# Reshaping a minibinder against a DUF2383 domain protein

The target, a DUF2383 domain-containing protein from Colwellia: MRFHQIKEIYQHIKDVNREFETFCQQLLKKTKDERLRMFIHYLIDKQDGNNDYLDTLIKSESHKVTDSWVDEDIEHGLAKKFIEYKQQTILSIDEILAINIEIIETINDWLLLIVDLSTNQTVKEHILDLIERQSQQSHKLVHSAHRMDDM

The starting binder, 64 residues long: SYEEILYENYLKLLSVMKTGPSEENKKILEEVLPIAEEILKEDPGNQSAKVQIKVAKRLLKRMQ

Predicted structure:
């Protein structure tokens, strides 16, 4: 994927979050276990909240990130991961949690490369803040899964 | 575990990127890089290790 503005980065992340949300909606059609269904609904709500936050960032003034393309190996790796996820039989909270964490980490790895490529200090600071927010959300997801398992 | 070690490395990389070139940050990168390289040897498909190696090497070149 190629882009010039930080808004395009935020939009790309929204698109990934929507793809995961769609995956979760399809999984709900196949899932009868009530604990797993509750956790999947929680994940869907988190994607909605994440995309609402990204919408607030998109309203910000546009900044250029780079004049060139982003490392597509990270993007192609994520597309392959979604193909693999759709083929899995998911029966536990730990299994869907692992998928969501892997997506968050893949996004953050991609963002780390963009920070490294960026020539704009304001863009670097904004992307670093997003990385930290997403890392905190990943840790909260693990905590939430442990609480549901304890039930 | 590799995940916890890579996460600690990741936080160090973020700190280096936030604070910029310095002798302290150069030493941090010299610590981060071999850790990520060792994990990649043990787990050749580890994407986070690949990214950390790439970023750490680029940052070190900028501090030459």
């Amino acid at each position: 994927m190629r882009f010039h503005q930080i808004k395009e980065i935020y939009q790309h992340i929204k698109d990934v979050n929507r793809e995961f949300e769609t995956f979760c909606q399809q999984l709900l059609k196949k899932t009868k276990d009530e604990r797993l269904r509750m956790f999947i609904h929680y994940l869907i709500d988190k994607q909605d909240g994440n995309n609402d936050y990204l919408d607030t960032l998109i309203k910000s003034e546009s900044h250029k990130v780079t004049d060139s393309w982003v490392d597509e190996d990270i993007e192609h790796g994520l597309a392959k991961k979604f193909i693999e996820y759709k083929q899995q039989t998911i029966l536990s909270i730990d299994e869907i949690l692992a998928i969501n964490i892997e997506i968050i980490e893949t996004i953050n790895d991609w963002l780390l490369l963009i920070v490294d490529l960026s020539t704009n200090q304001t863009v670097k600071e904004h992307i670093l803040d997003l990385i930290e927010r997403q890392s905190q959300q990943s840790h909260k997801l693990v905590h939430s899964a442990h609480r549901m398992d304890d039930m | 575990s590799y995940e916890e070690i890579l996460y600690e490395n990741y936080l160090k990389l973020l700190s280096v990127m936030k604070t910029g070139p310095s002798e302290e940050n150069k030493k941090i990168l010299e610590e981060v890089l071999p850790i990520a390289e060792e994990i990649l040897k043990e787990d050749p498909g580890n994407q986070s290790a690949k990214v950390q190696i790439k970023v750490a090497k680029r940052l070190l070149k900028r501090m030459q």

The site is a helical surface of the target, where Leu112, Leu113, Leu128 and Ile131 lie among the acidic Asp109, Asp116 and Glu132. The binder meets it with helices 1 and 3. Every structure and change in binding here comes from a computed prediction for each variant, and none is measured. Each step makes replacements in the running best and is compared with it.

## Helix 3 and the edges of the site

Step 1. Following p.Glu3Met and p.Arg58Asn, predicted binding is enhanced, and both are carried forward. On helix 1, Glu3 has no steady partner, whereas Met3 grazes the target's Ile101 and Glu105. On helix 3, Asn58 trades arginine's salt bridge with target Asp116 for a hydrogen bond. Either replacement could be responsible.

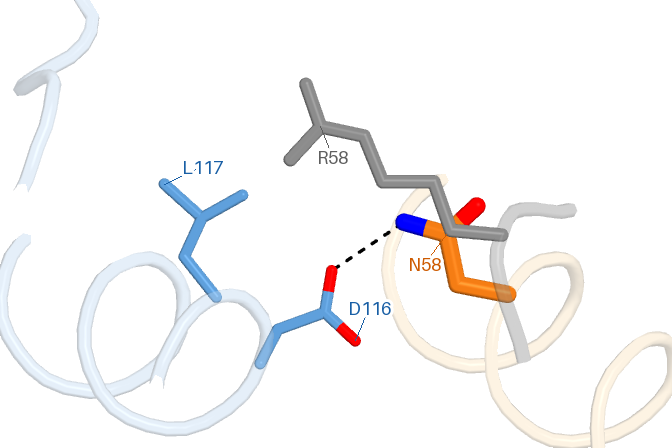
Close-up of p.Arg58Asn by target Asp116 and Leu117, with the old side chain gray, the new one orange and target residues blue. In every panel, a dashed line is a polar contact in that particular model; the discussion ignores those that don't recur across predictions.

Step 2. Modelled binding after p.Gln47Ala deteriorates. The binder's Gln47 rests against target Ile74, while alanine only brushes target Asp109 and probably lacks the reach to replace that contact. Glutamine stays.

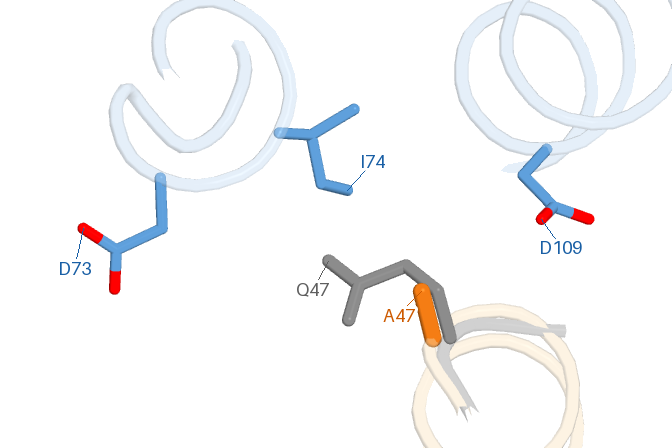
p.Gln47Ala with target Asp73, Ile74 and Asp109.

Step 3. Predicted engagement by the variant with p.Glu4Ala and p.Lys54Asn wanes, so neither is kept. Ala4 gives up a faint contact with target His139. Asn54 still skims target Leu113 but loses lysine's light touch on Asp71. The binder's Val51 and Val55 also lose packing against target Leu112 and Asp116, respectively, suggesting that helix 3 sits less snugly.

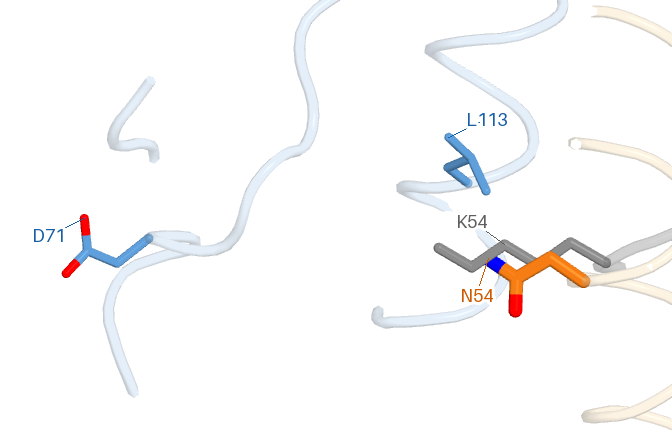
p.Lys54Asn with target Asp71 and Leu113.

Step 4. p.Gln47Ile renders the binder less potent in the prediction and is dropped. Isoleucine lies against target Ile74 as glutamine does, and the binder's Tyr7 even gains a hydrogen bond to the backbone of target Ser135. These contacts do not explain the decline.

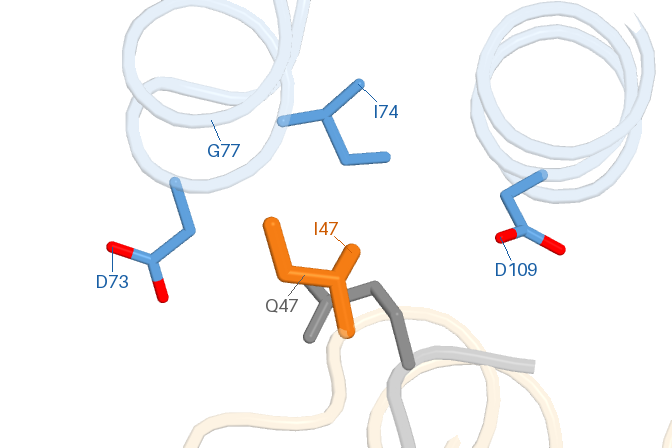
p.Gln47Ile with target Asp73, Ile74, Gly77 and Asp109.

## Around the target's Ile131 and Asp109

Step 5. The entry for p.Tyr10Trp with p.Gln47Leu is a large predicted regression from the running best, and both are discarded. The binder's Tyr10 hydrogen-bonds to the backbone of target Asn108 and nestles against Leu112 and Ile131, while its Gln47 meets target Ile74. The variant has no reliable modelled placement. Tryptophan may be too broad here, but leucine could share the blame.

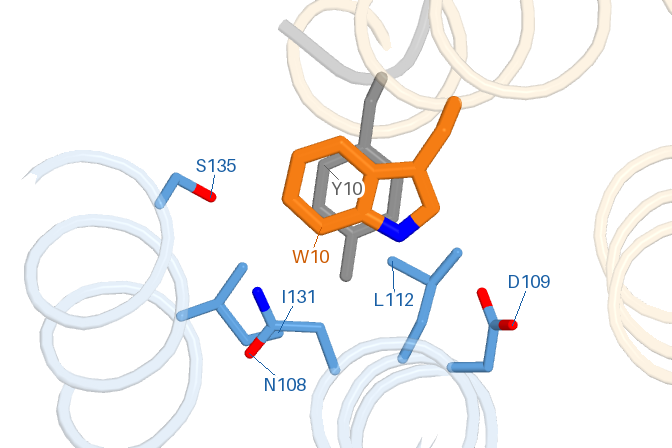
p.Tyr10Trp with target Asn108, Asp109, Leu112, Ile131 and Ser135.

Step 6. With p.Leu14Ile applied, binding is predicted to be enhanced, and this becomes the running best. Leucine on helix 1 contacts target Ile131, whereas isoleucine also reaches Leu128 and Glu132. Branching closer to the backbone seems to spread the same hydrophobic bulk over more of the target.

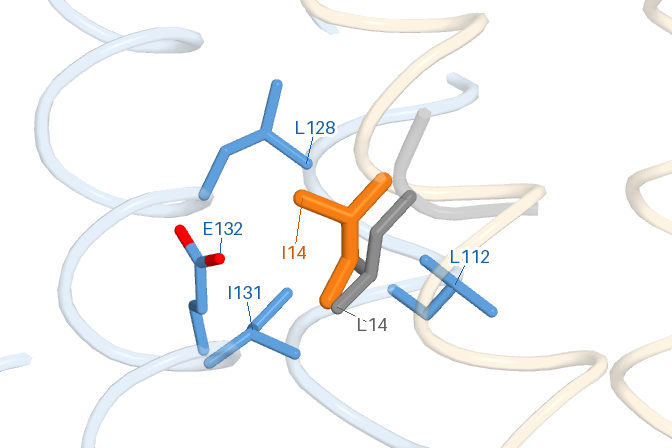
p.Leu14Ile with target Leu112, Leu128, Ile131 and Glu132.

## The helix 3 contact face

Step 7. Following p.Ser48Tyr and p.Arg62Asn, predicted binding is sharply reduced, and the pair is rejected. The replacements remove Ser48's hydrogen bond to target Asp109 and Arg62's salt bridge with target Asp116. No trustworthy arrangement emerges, so crowding by the ring and loss of the charge both remain possible causes.

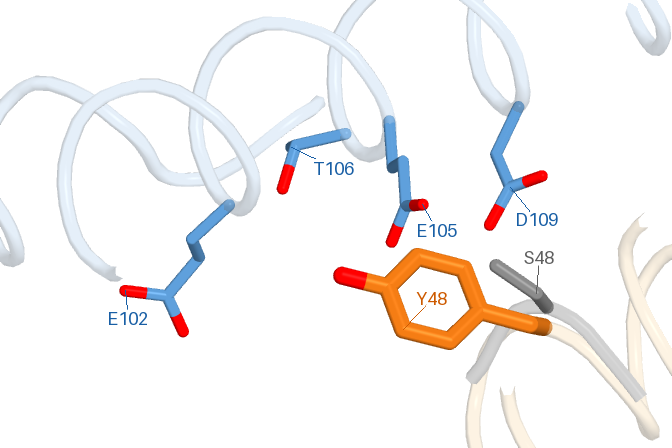
p.Ser48Tyr with target Glu102, Glu105, Thr106 and Asp109.

Step 8. Computed binding after p.Asn58Tyr deteriorates greatly. The binder's Asn58 hydrogen-bonds to target Asp116, which tyrosine hardly reaches. Binder residues Met17 and Val55 lose their packing on that aspartate too, although Tyr7 picks up target Gln136. The rigid ring may push its neighbours away, and asparagine stays.

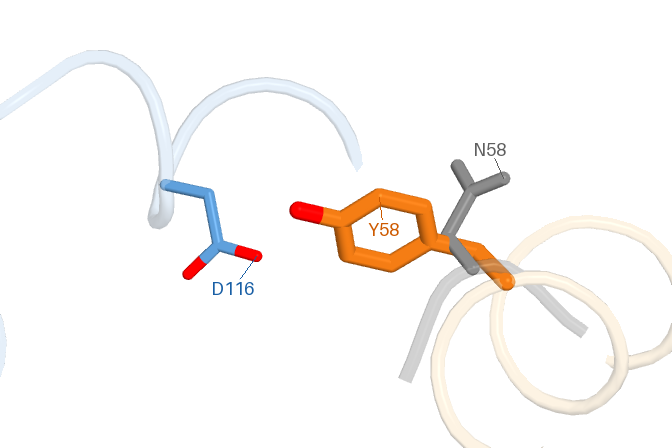
p.Asn58Tyr with target Asp116.

Step 9. Predicted engagement by the p.Lys54Val variant persists essentially unchanged, and lysine is retained. In the running best, Lys54 leans on target Leu113, which valine touches more lightly. The positive charge appears dispensable, with a little hydrocarbon enough to stand in.

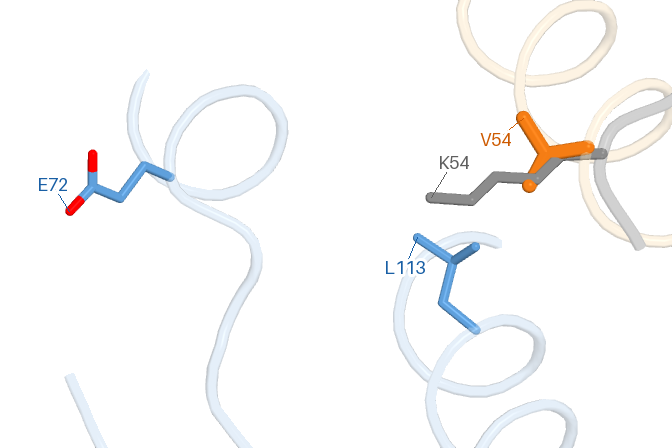
p.Lys54Val with target Glu72 and Leu113.

Step 10. p.Gln47Lys renders the binder less potent, as modelled, and is set aside. Glutamine now just skims target Asp109, while lysine ends up near target Lys81. Repulsion between like charges plausibly adds a penalty at a position where neutral replacements also fare poorly.

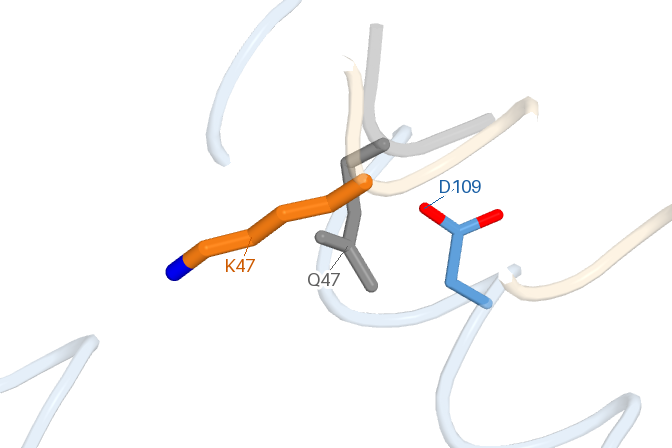
p.Gln47Lys with target Asp109.

Step 11. The entry for p.Lys54Gly is a predicted regression, so lysine remains. Glycine has no side chain to lay against target Leu113, and the binder's Val51 loses target Leu112. Since valine is tolerated, the likely cost is lost packing, perhaps along with glycine's tendency to loosen helices.

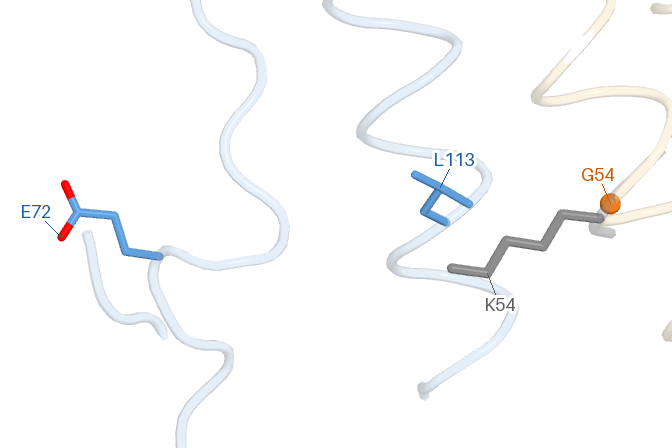
p.Lys54Gly with target Glu72 and Leu113.

Step 12. With p.Val51Tyr applied, binding is expected to be greatly reduced, and valine is kept. The binder's Val51 sits among target Asp109, Leu112 and Leu113, whereas the tyrosine variant cannot be placed with confidence. The space probably suits only a compact side chain.

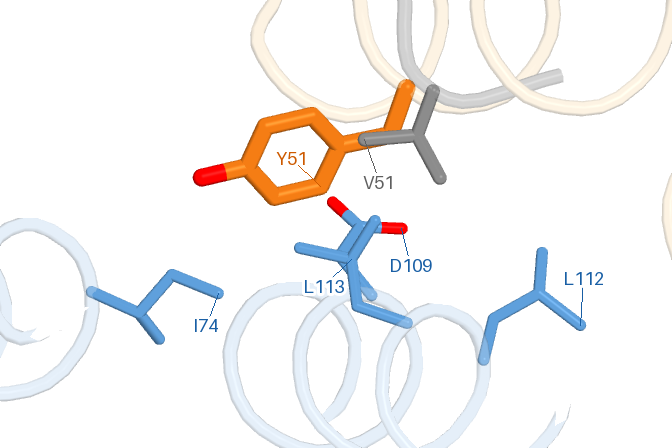
p.Val51Tyr with target Ile74, Asp109, Leu112 and Leu113.

## Along the target's acidic residues

Step 13. Following p.Met17Tyr, predicted binding is enhanced, and the replacement is carried forward. Tyrosine on helix 1 keeps methionine's contacts with target Leu112, Val115, Asp116 and Leu128, and adds a hydrogen bond to Asp116. A ring tipped with a hydroxyl seems well matched to a greasy patch bordered by a carboxylate.

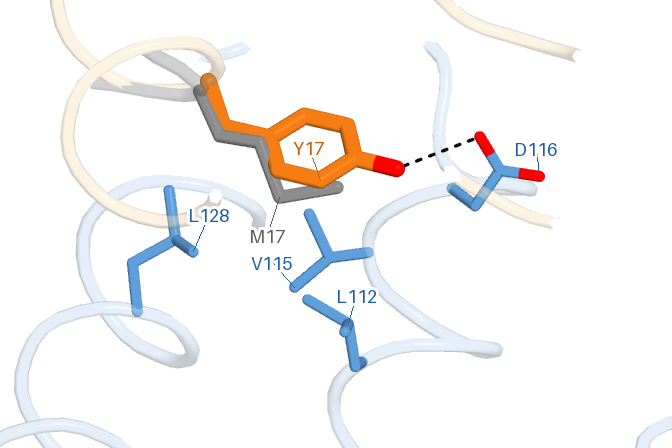
p.Met17Tyr with target Leu112, Val115, Asp116 and Leu128.

Step 14. Modelled binding after p.Ser48Thr improves, giving a new running best. Threonine preserves serine's hydrogen bond to target Asp109, while adding packing and a backbone hydrogen bond with the same residue. Its extra methyl group probably tightens the fit without crowding it.

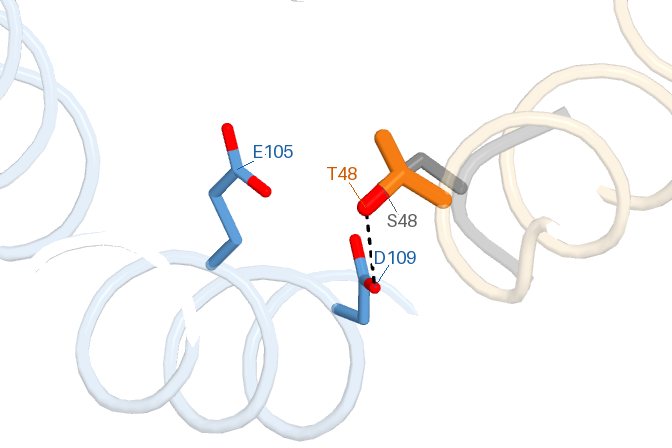
p.Ser48Thr with target Glu105 and Asp109.

Step 15. Predicted engagement by the variant with p.Lys18Asn and p.Gln47Asn wanes steeply, and neither is kept. The binder's Lys18 lies along target Leu128 and forms salt bridges with Asp129 and Glu132, but Asn18 retains only a trace of the Leu128 contact. Asn47 loses a slight touch on target Ile74. The missing salt bridges are the likelier cause, though this pairing cannot isolate them.

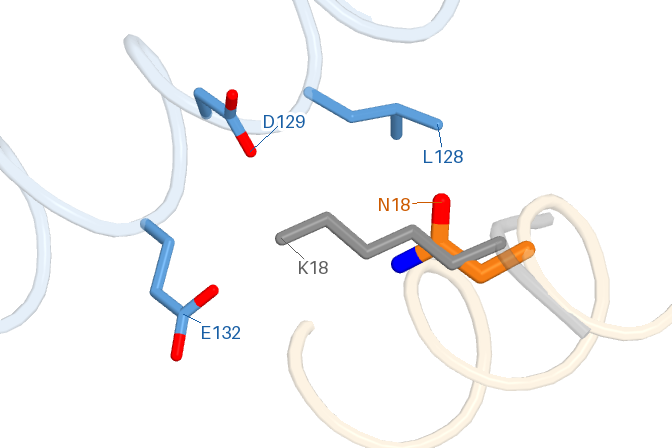
p.Lys18Asn with target Leu128, Asp129 and Glu132.

Step 16. p.Tyr10Arg renders the binder more potent in the prediction and is adopted. Tyrosine by now hydrogen-bonds to target Asp109. Arginine gives up the target's Leu112 but keeps Asn108 and Ile131, forms salt bridges with Glu105 and Asp109, and hydrogen-bonds to Ser135. Its flexible stem apparently preserves enough packing while delivering a charge to the acids.

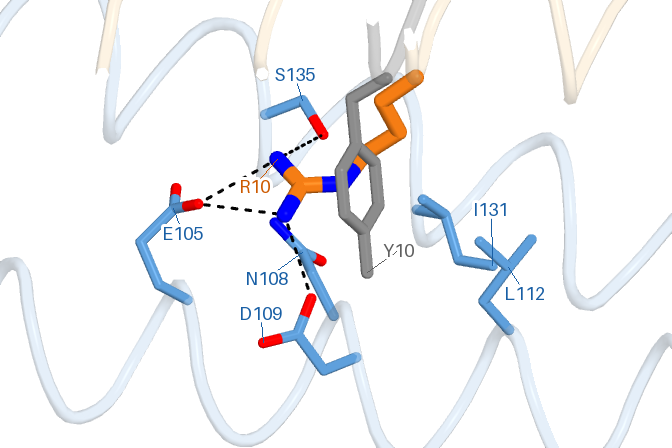
p.Tyr10Arg with target Glu105, Asn108, Asp109, Leu112, Ile131 and Ser135.

## The assembled interface

The overall best combines p.Glu3Met, p.Tyr10Arg, p.Leu14Ile, p.Met17Tyr, p.Ser48Thr and p.Arg58Asn. Its interface is confidently modelled, and its predicted binding is far better than that of the starting design.

The final sequence: SYMEILYENRLKLISVYKTGPSEENKKILEEVLPIAEEILKEDPGNQTAKVQIKVAKNLLKRMQ

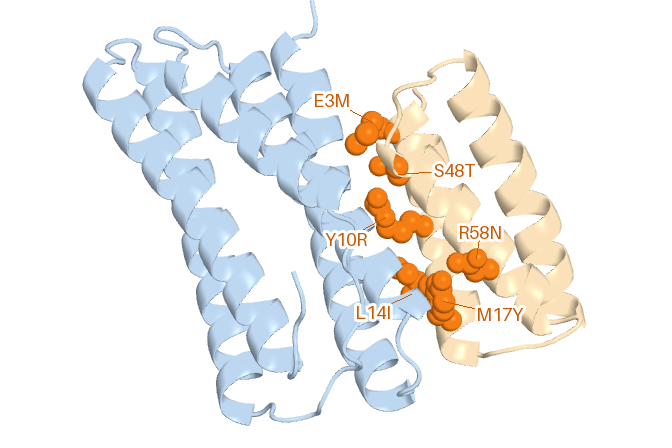
The whole final complex, with the target pale blue, the binder pale orange and side chains that differ from the start as orange spheres.

## What this target wants

The predictions favor a closely fitted hydrophobic centre, with positive charges and hydrogen-bond donors facing the surrounding acids. On the binder's helix 1, that means Arg10 for target Glu105 and Asp109, Ile14 against target Leu128, and Tyr17 spanning the hydrophobic patch and target Asp116. Binder Lys18 pairs with target Asp129 and Glu132, while Tyr7 covers target Ser135 and His139.

On helix 3, they favor compact side chains: Thr48 at target Asp109, and Val51 and Val55 over the target's leucines. Binder Asn58 and Arg62 supply polar partners for target Asp116. Position 54 appears to need some hydrocarbon against target Leu113, with or without a charge, and nothing tried at position 47 matches glutamine.

The predictions argue against tyrosine at binder positions 51 and 58, glycine at 54, and a positive charge at 47 near target Lys81. Large rings at 10 or 48 and removal of the charges at 18 or 62 also look risky, though those replacements appear only in pairs.